User: The target is a bacterial phasin domain-containing protein, or possibly one domain of it: MEQERIVKQIVGFYKTTFDSSFNAMTILQEQTEKMMQTALDQSPWIPEEGRKIVGEWMKAYRQGRDDFRSAVDDSYGKVESFFASRTWEDVAQEAKKASKTK

The starting minibinder is: SSEIKEILTELITINTVYSPYLASTIKAAEEEIEEEGGGEGEEEVKELIEILKKALRDNIQVVSALVKLLHEVEEEEEE

Where does it sit?

Model: Its two helices lie against a helical, largely hydrophobic surface. The first runs along target F82, V79, F68 and M25, while the second covers target L28, A24, F13 and I10. All structures and binding effects here are computed, with no experimental measurement behind them.

User: Taking each variant against its parent, the best design so far, what does E50S do in the binder's second helix?

Model: Predicted stability is essentially unchanged. Neither glutamate nor serine keeps a steady contact with the target, so the starting design remains the parent.

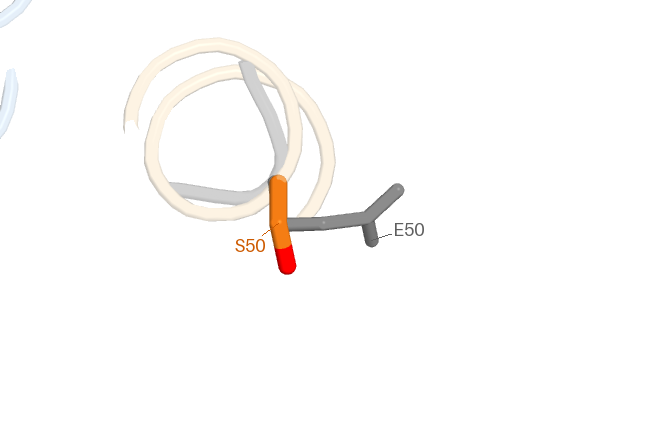
E50S, with no target residue near enough to draw; close-ups show the old side chain in gray, the new in orange and target residues in blue. Dashes in these pictures mark polar contacts in a single prediction; the text goes by what most predictions agree on, which may be fewer bonds.

User: And Y21M in the first helix, with V45K in the second?

Model: The pair is predicted to stabilize the complex, and this variant becomes the parent. Methionine keeps the tyrosine's contacts with target M25 and F68 but gives up Y61. Lysine, like valine, rests against target L28, presumably through its hydrocarbon stem. A flexible methionine may fit better than a rigid ring, though neither change can be credited alone.

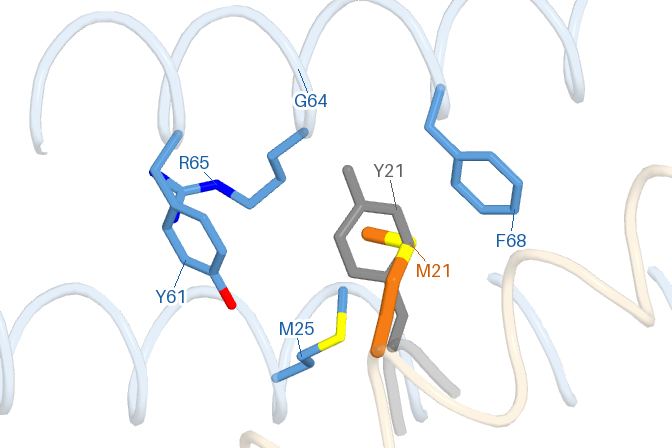
Y21M with target M25, Y61, G64, R65 and F68.

User: What about Q61E in the second helix?

Model: It makes no appreciable difference to the prediction and is not kept. Neither the amide nor the acid engages the target steadily.

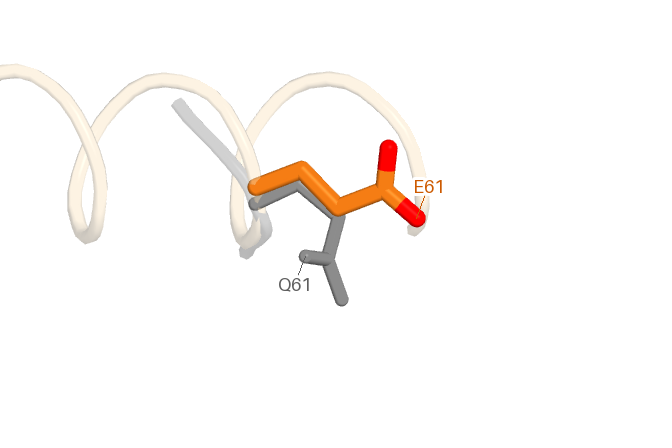
Q61E, with no target residue close enough to show.

User: Next door, what does V62A do?

Model: This change is predicted to stabilize the complex and is carried forward. Valine touches target Y14 in the parent, whereas alanine has no steady partner here. Elsewhere, binder I4, L11 and D58 gain contacts with target F83, V79 and F13, respectively, while some others lapse. The smaller side chain may let the helices settle more comfortably.

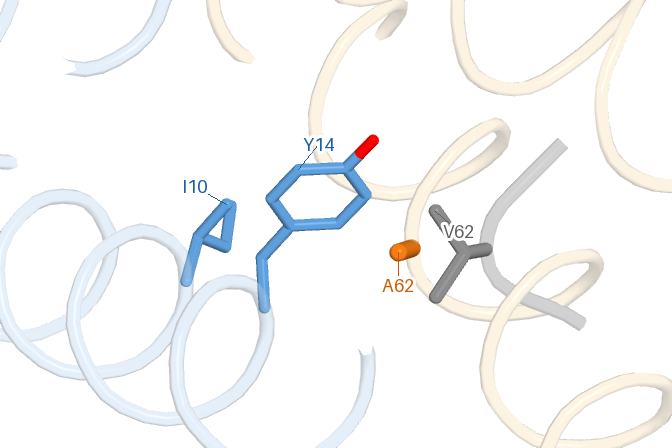
V62A with target I10 and Y14.

User: How do L11S and E32S, both in the first helix, fare?

Model: Together they are predicted to destabilize the complex, so the parent stays. Leucine lies against target S75 and V79, while serine contacts Y14 instead. At binder position 32, shortening the glutamate removes its hydrogen bond to target T32 and leaves only a faint contact with M35. Either loss could be responsible.

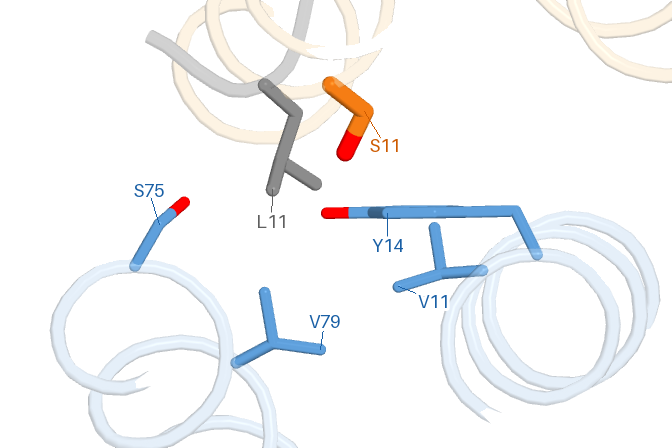
L11S with target V11, Y14, S75 and V79.

User: What about E3M and E72L, near opposite ends of the binder?

Model: The prediction is a less stable complex, and both are dropped. Methionine meets target F82 just as glutamate does. Leucine, however, cannot replace binder E72's hydrogen bond to target Q3 and only grazes that residue. Losing this polar partnership is a plausible cause, though it is not isolated.

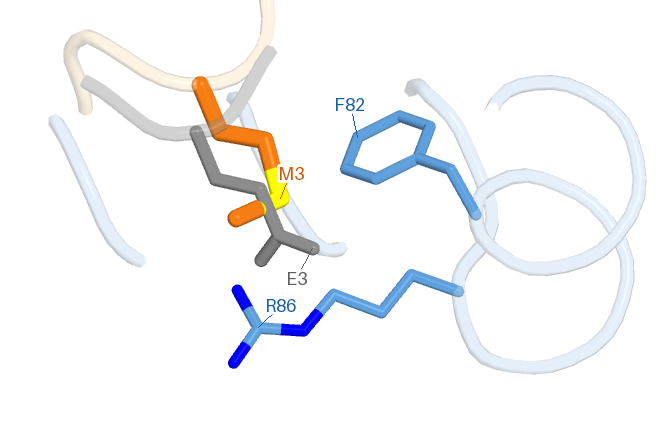
E3M with target F82 and R86.

User: And M21N in the first helix, with E77R at the end of the second?

Model: This variant is predicted to destabilize the complex and is set aside. The short, polar asparagine loses methionine's contact with target F68 and hardly reaches M25. Arginine loses both of binder E77's interactions, a contact with target A95 and a backbone hydrogen bond to S99. The cost could come from either site.

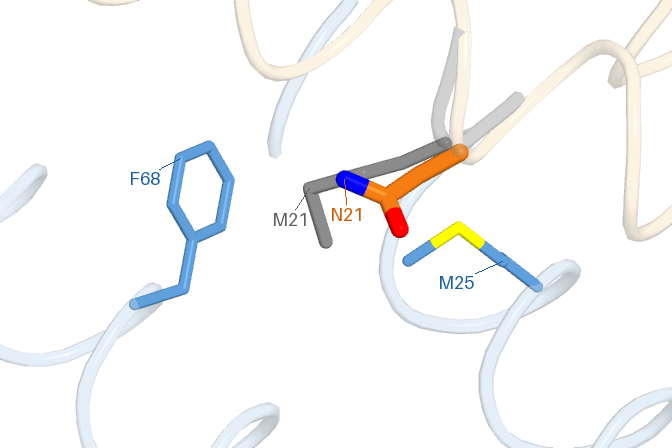
M21N with target M25 and F68.

User: What happens with K45R and A65L in the second helix?

Model: They are predicted to destabilize the complex, leaving the parent in place. Arginine retains lysine's contact with target L28 and adds Q31. Leucine only brushes target I10, which the smaller alanine sits against, and binder I4, L11 and V73 lose contacts too. Extra bulk at position 65 may shift the binder, but arginine could also contribute.

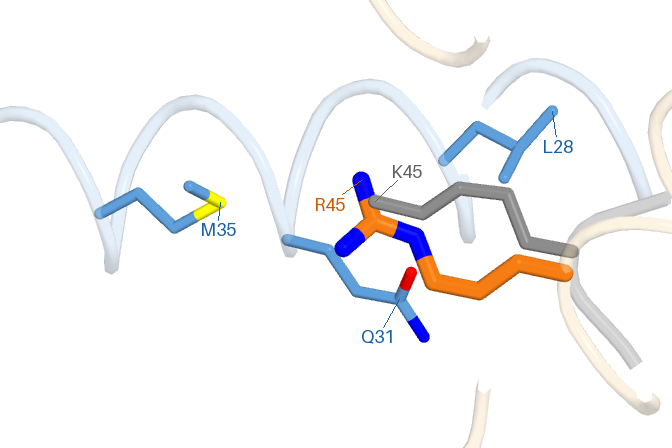
K45R with target L28, Q31 and M35.

User: How about A29L in the first helix, with K45N?

Model: These are predicted to destabilize the complex greatly, and neither is kept. Leucine still touches target L28, as alanine does, but asparagine leaves it and only skims Q31. Binder T25 also loses target L28. A bulkier residue on one side and a shorter, polar one on the other may together spoil the fit around that leucine.

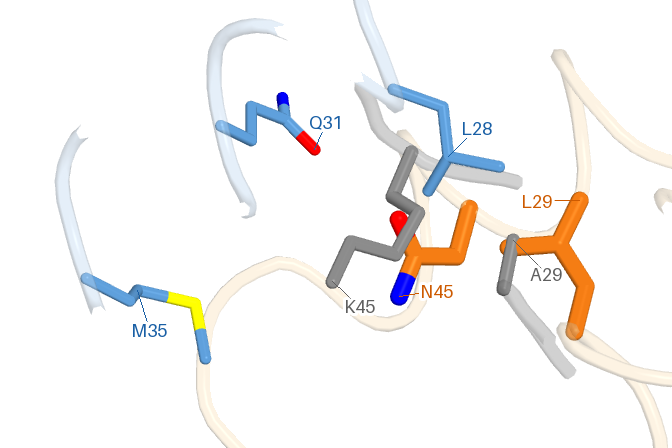
K45N and A29L with target L28, Q31 and M35.

User: And K45M alone?

Model: The complex is predicted to be about as stable as before, so lysine stays. Methionine preserves the contact with target L28, suggesting that a slender hydrocarbon stretch serves here and the positive charge is dispensable.

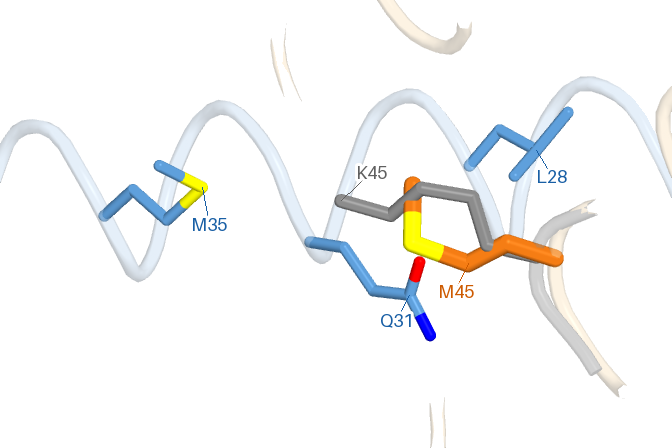
K45M with target L28, Q31 and M35.

User: What does I51V do in the second helix?

Model: It has a neutral predicted effect and is not adopted. Valine reaches target S21 and A24 just as isoleucine does, so the extra carbon appears unnecessary.

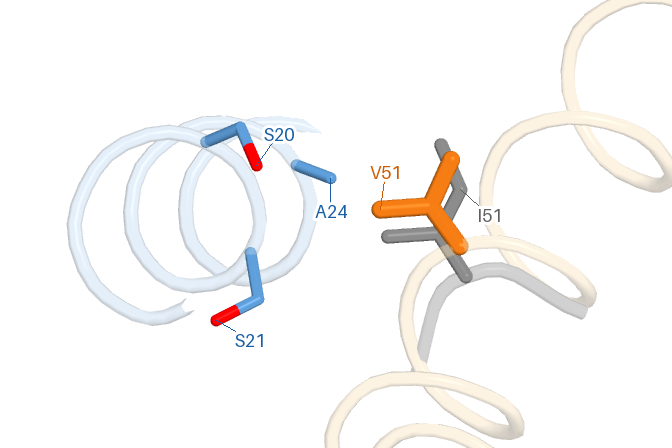
I51V with target S20, S21 and A24.

User: What about E36Q at the end of the first helix, with L52V in the second?

Model: Predicted stability hardly moves, and the parent stands. Glutamine has a fainter contact with target M35 than glutamate does. Valine keeps target A24 and M25 but loses leucine's reach to S21 and L28. Binder L22 and T25 pick up target M25 and Q29, respectively, which may compensate.

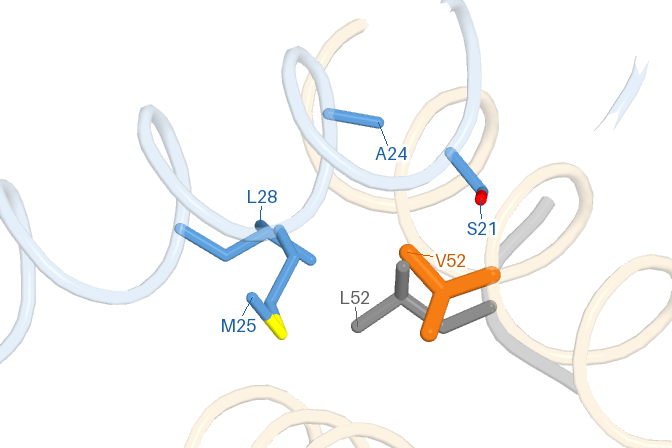
L52V with target S21, A24, M25 and L28.

User: And M21V with E32A, both in the first helix?

Model: A large destabilization is predicted, so both are discarded. Valine holds target M25 but falls short of F68, which binder V17 also loses. Alanine gives up glutamate's hydrogen bond to target T32 and its contacts with T32 and M35. This echoes the earlier shortening of each binder position, although those changes also come in pairs.

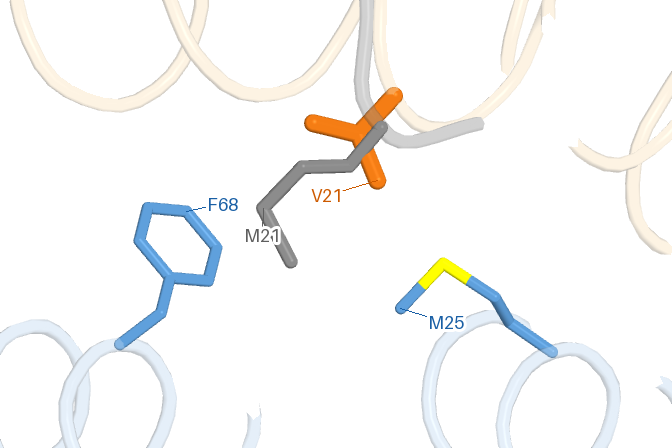
M21V with target M25 and F68.

User: How do E3Q and S24I in the first helix compare with the parent?

Model: They leave predicted stability about level and are not retained. Glutamine keeps the contact with target F82, so a negative charge seems unnecessary there. Binder position 24 has no steady target partner as either serine or isoleucine.

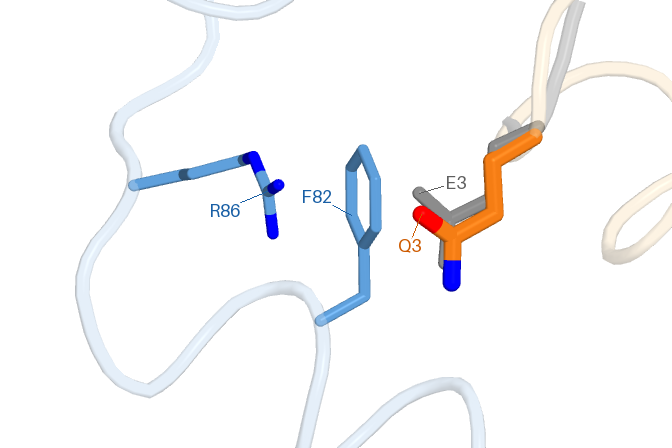
E3Q with target F82 and R86.

User: What about I49Y and K54M in the second helix?

Model: The pair is predicted to destabilize the complex and goes no further. Isoleucine and tyrosine both just skim target L28, and neither residue at binder position 54 engages the target steadily. Binder I4, L11 and A65 lose contacts elsewhere, but the local contacts do not explain the result.

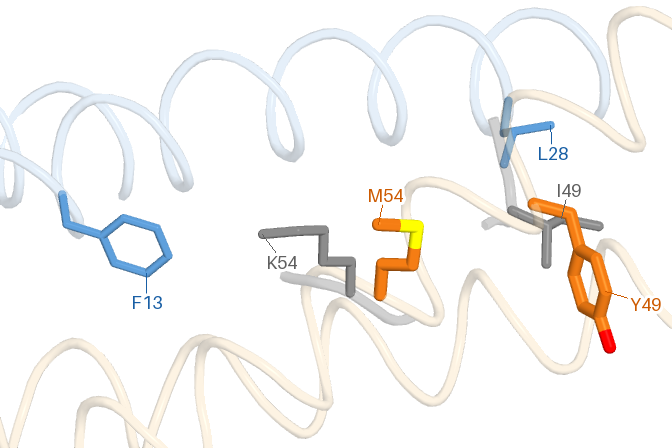
I49Y and K54M with target F13 and L28.

User: And I14K in the first helix, with E76M late in the second?

Model: These changes are predicted to stabilize the complex, giving a new parent. Lysine keeps isoleucine's contact with target V72 and trades F68 for A71. Methionine gives up glutamate's salt bridge to target K96, keeps A92 and gains W88. Flexible, nonpolar methionine suits an aromatic face and may outweigh the lost charge pair, but its share cannot be separated from lysine's.

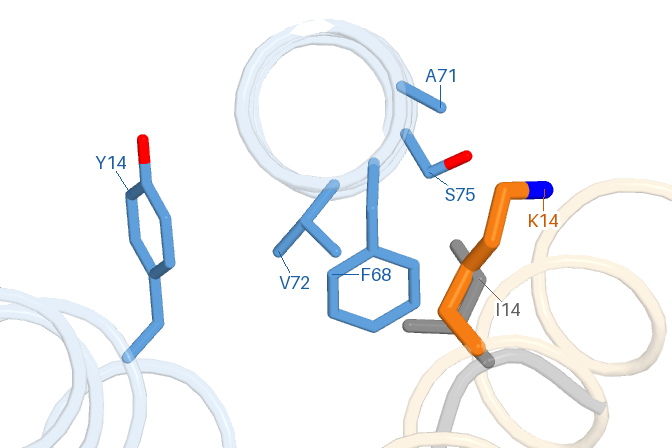
I14K with target Y14, F68, A71, V72 and S75.

User: What if V17I in the first helix accompanies L52V?

Model: No real change in stability is predicted, so the parent is kept. Isoleucine meets target F68 as valine does. Shortening binder L52 again sacrifices target S21 and L28, while binder L22 and I49 gain M25 and L28, respectively. Neighboring side chains seem able to fill in.

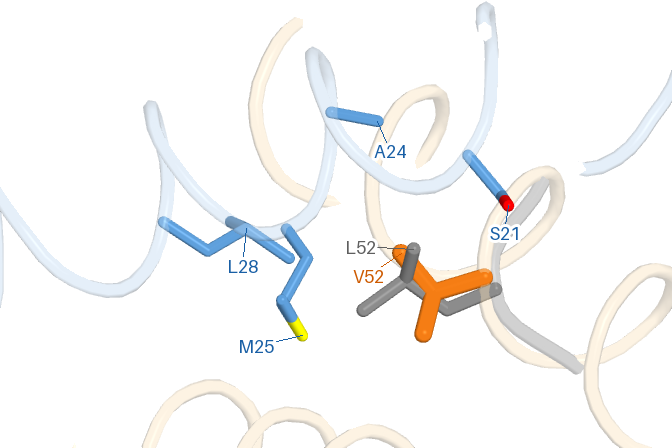
L52V with target S21, A24, M25 and L28.

User: How about Y18W in the first helix, with E79Y at the binder's tail?

Model: This combination is predicted to destabilize the complex and is not taken up. Tryptophan retains contacts with target F18, F22, M25 and F68, but loses tyrosine's hydrogen bonds to S21 and the F22 backbone. The tail also loses its backbone hydrogen bond to target S99. The hydroxyl of binder Y18 may matter, though the tail change could share the blame.

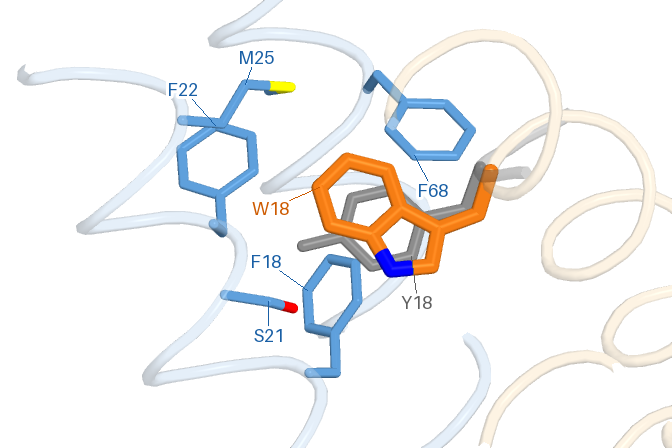
Y18W with target F18, S21, F22, M25 and F68.

User: And V17I by itself?

Model: The predicted effect is negligible, and valine stays. Both branched side chains lie against target F68, with no new partner for the larger one.

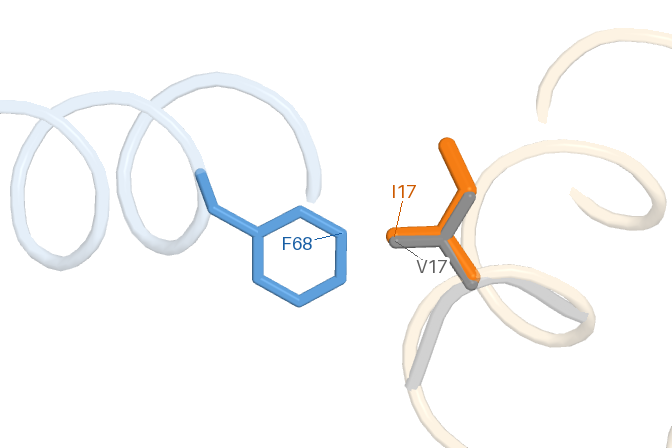
V17I with target F68.

User: Which design comes out best overall?

Model: The one carrying I14K, Y21M, V45K, V62A and E76M. It is predicted to form a far more stable complex than the starting design, and its modelled interface is confident.

Its sequence is: SSEIKEILTELITKNTVYSPMLASTIKAAEEEIEEEGGGEGEEEKKELIEILKKALRDNIQAVSALVKLLHEVEEMEEE

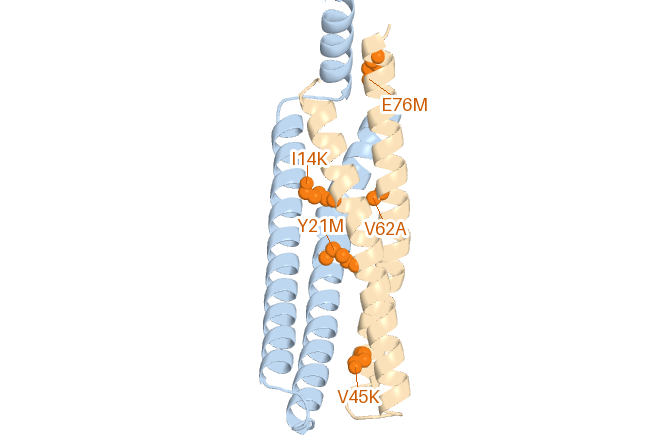
The final complex, with the target in pale blue, the binder in pale orange and side chains that differ from the start as orange spheres.

User: What does this target want from a binder?

Model: The predictions favor a long hydrophobic contact surface with well-placed polar groups. At its center, binder Y18 sits among target F18, F22, M25 and F68 while making hydrogen bonds, and flexible M21 spans target M25 and F68. Binder I4, I7 and L11 cover the region around target V79 and F82, while L48 and L52 cover target A24 and L28.

Position 45 of the binder appears to suit a slender lysine or methionine against target L28. Alanine is favored over valine at 62, where it touches target F13 in the final model. Binder K14 beside target A71 and V72, and M76 against target W88, are favored as a pair. Polar contacts worth preserving include binder E32 with target T32 and binder E72 with target Q3. Similar branched residues are tolerated at binder positions 17, 51 and 52.

The predictions argue against shortening binder positions 11, 21 or 32, placing asparagine at 45, enlarging the alanines at 29 or 65, or removing the hydrogen bonds at 18 and 72. Each of these warnings rests on paired changes, so the responsibility of any single position remains an inference.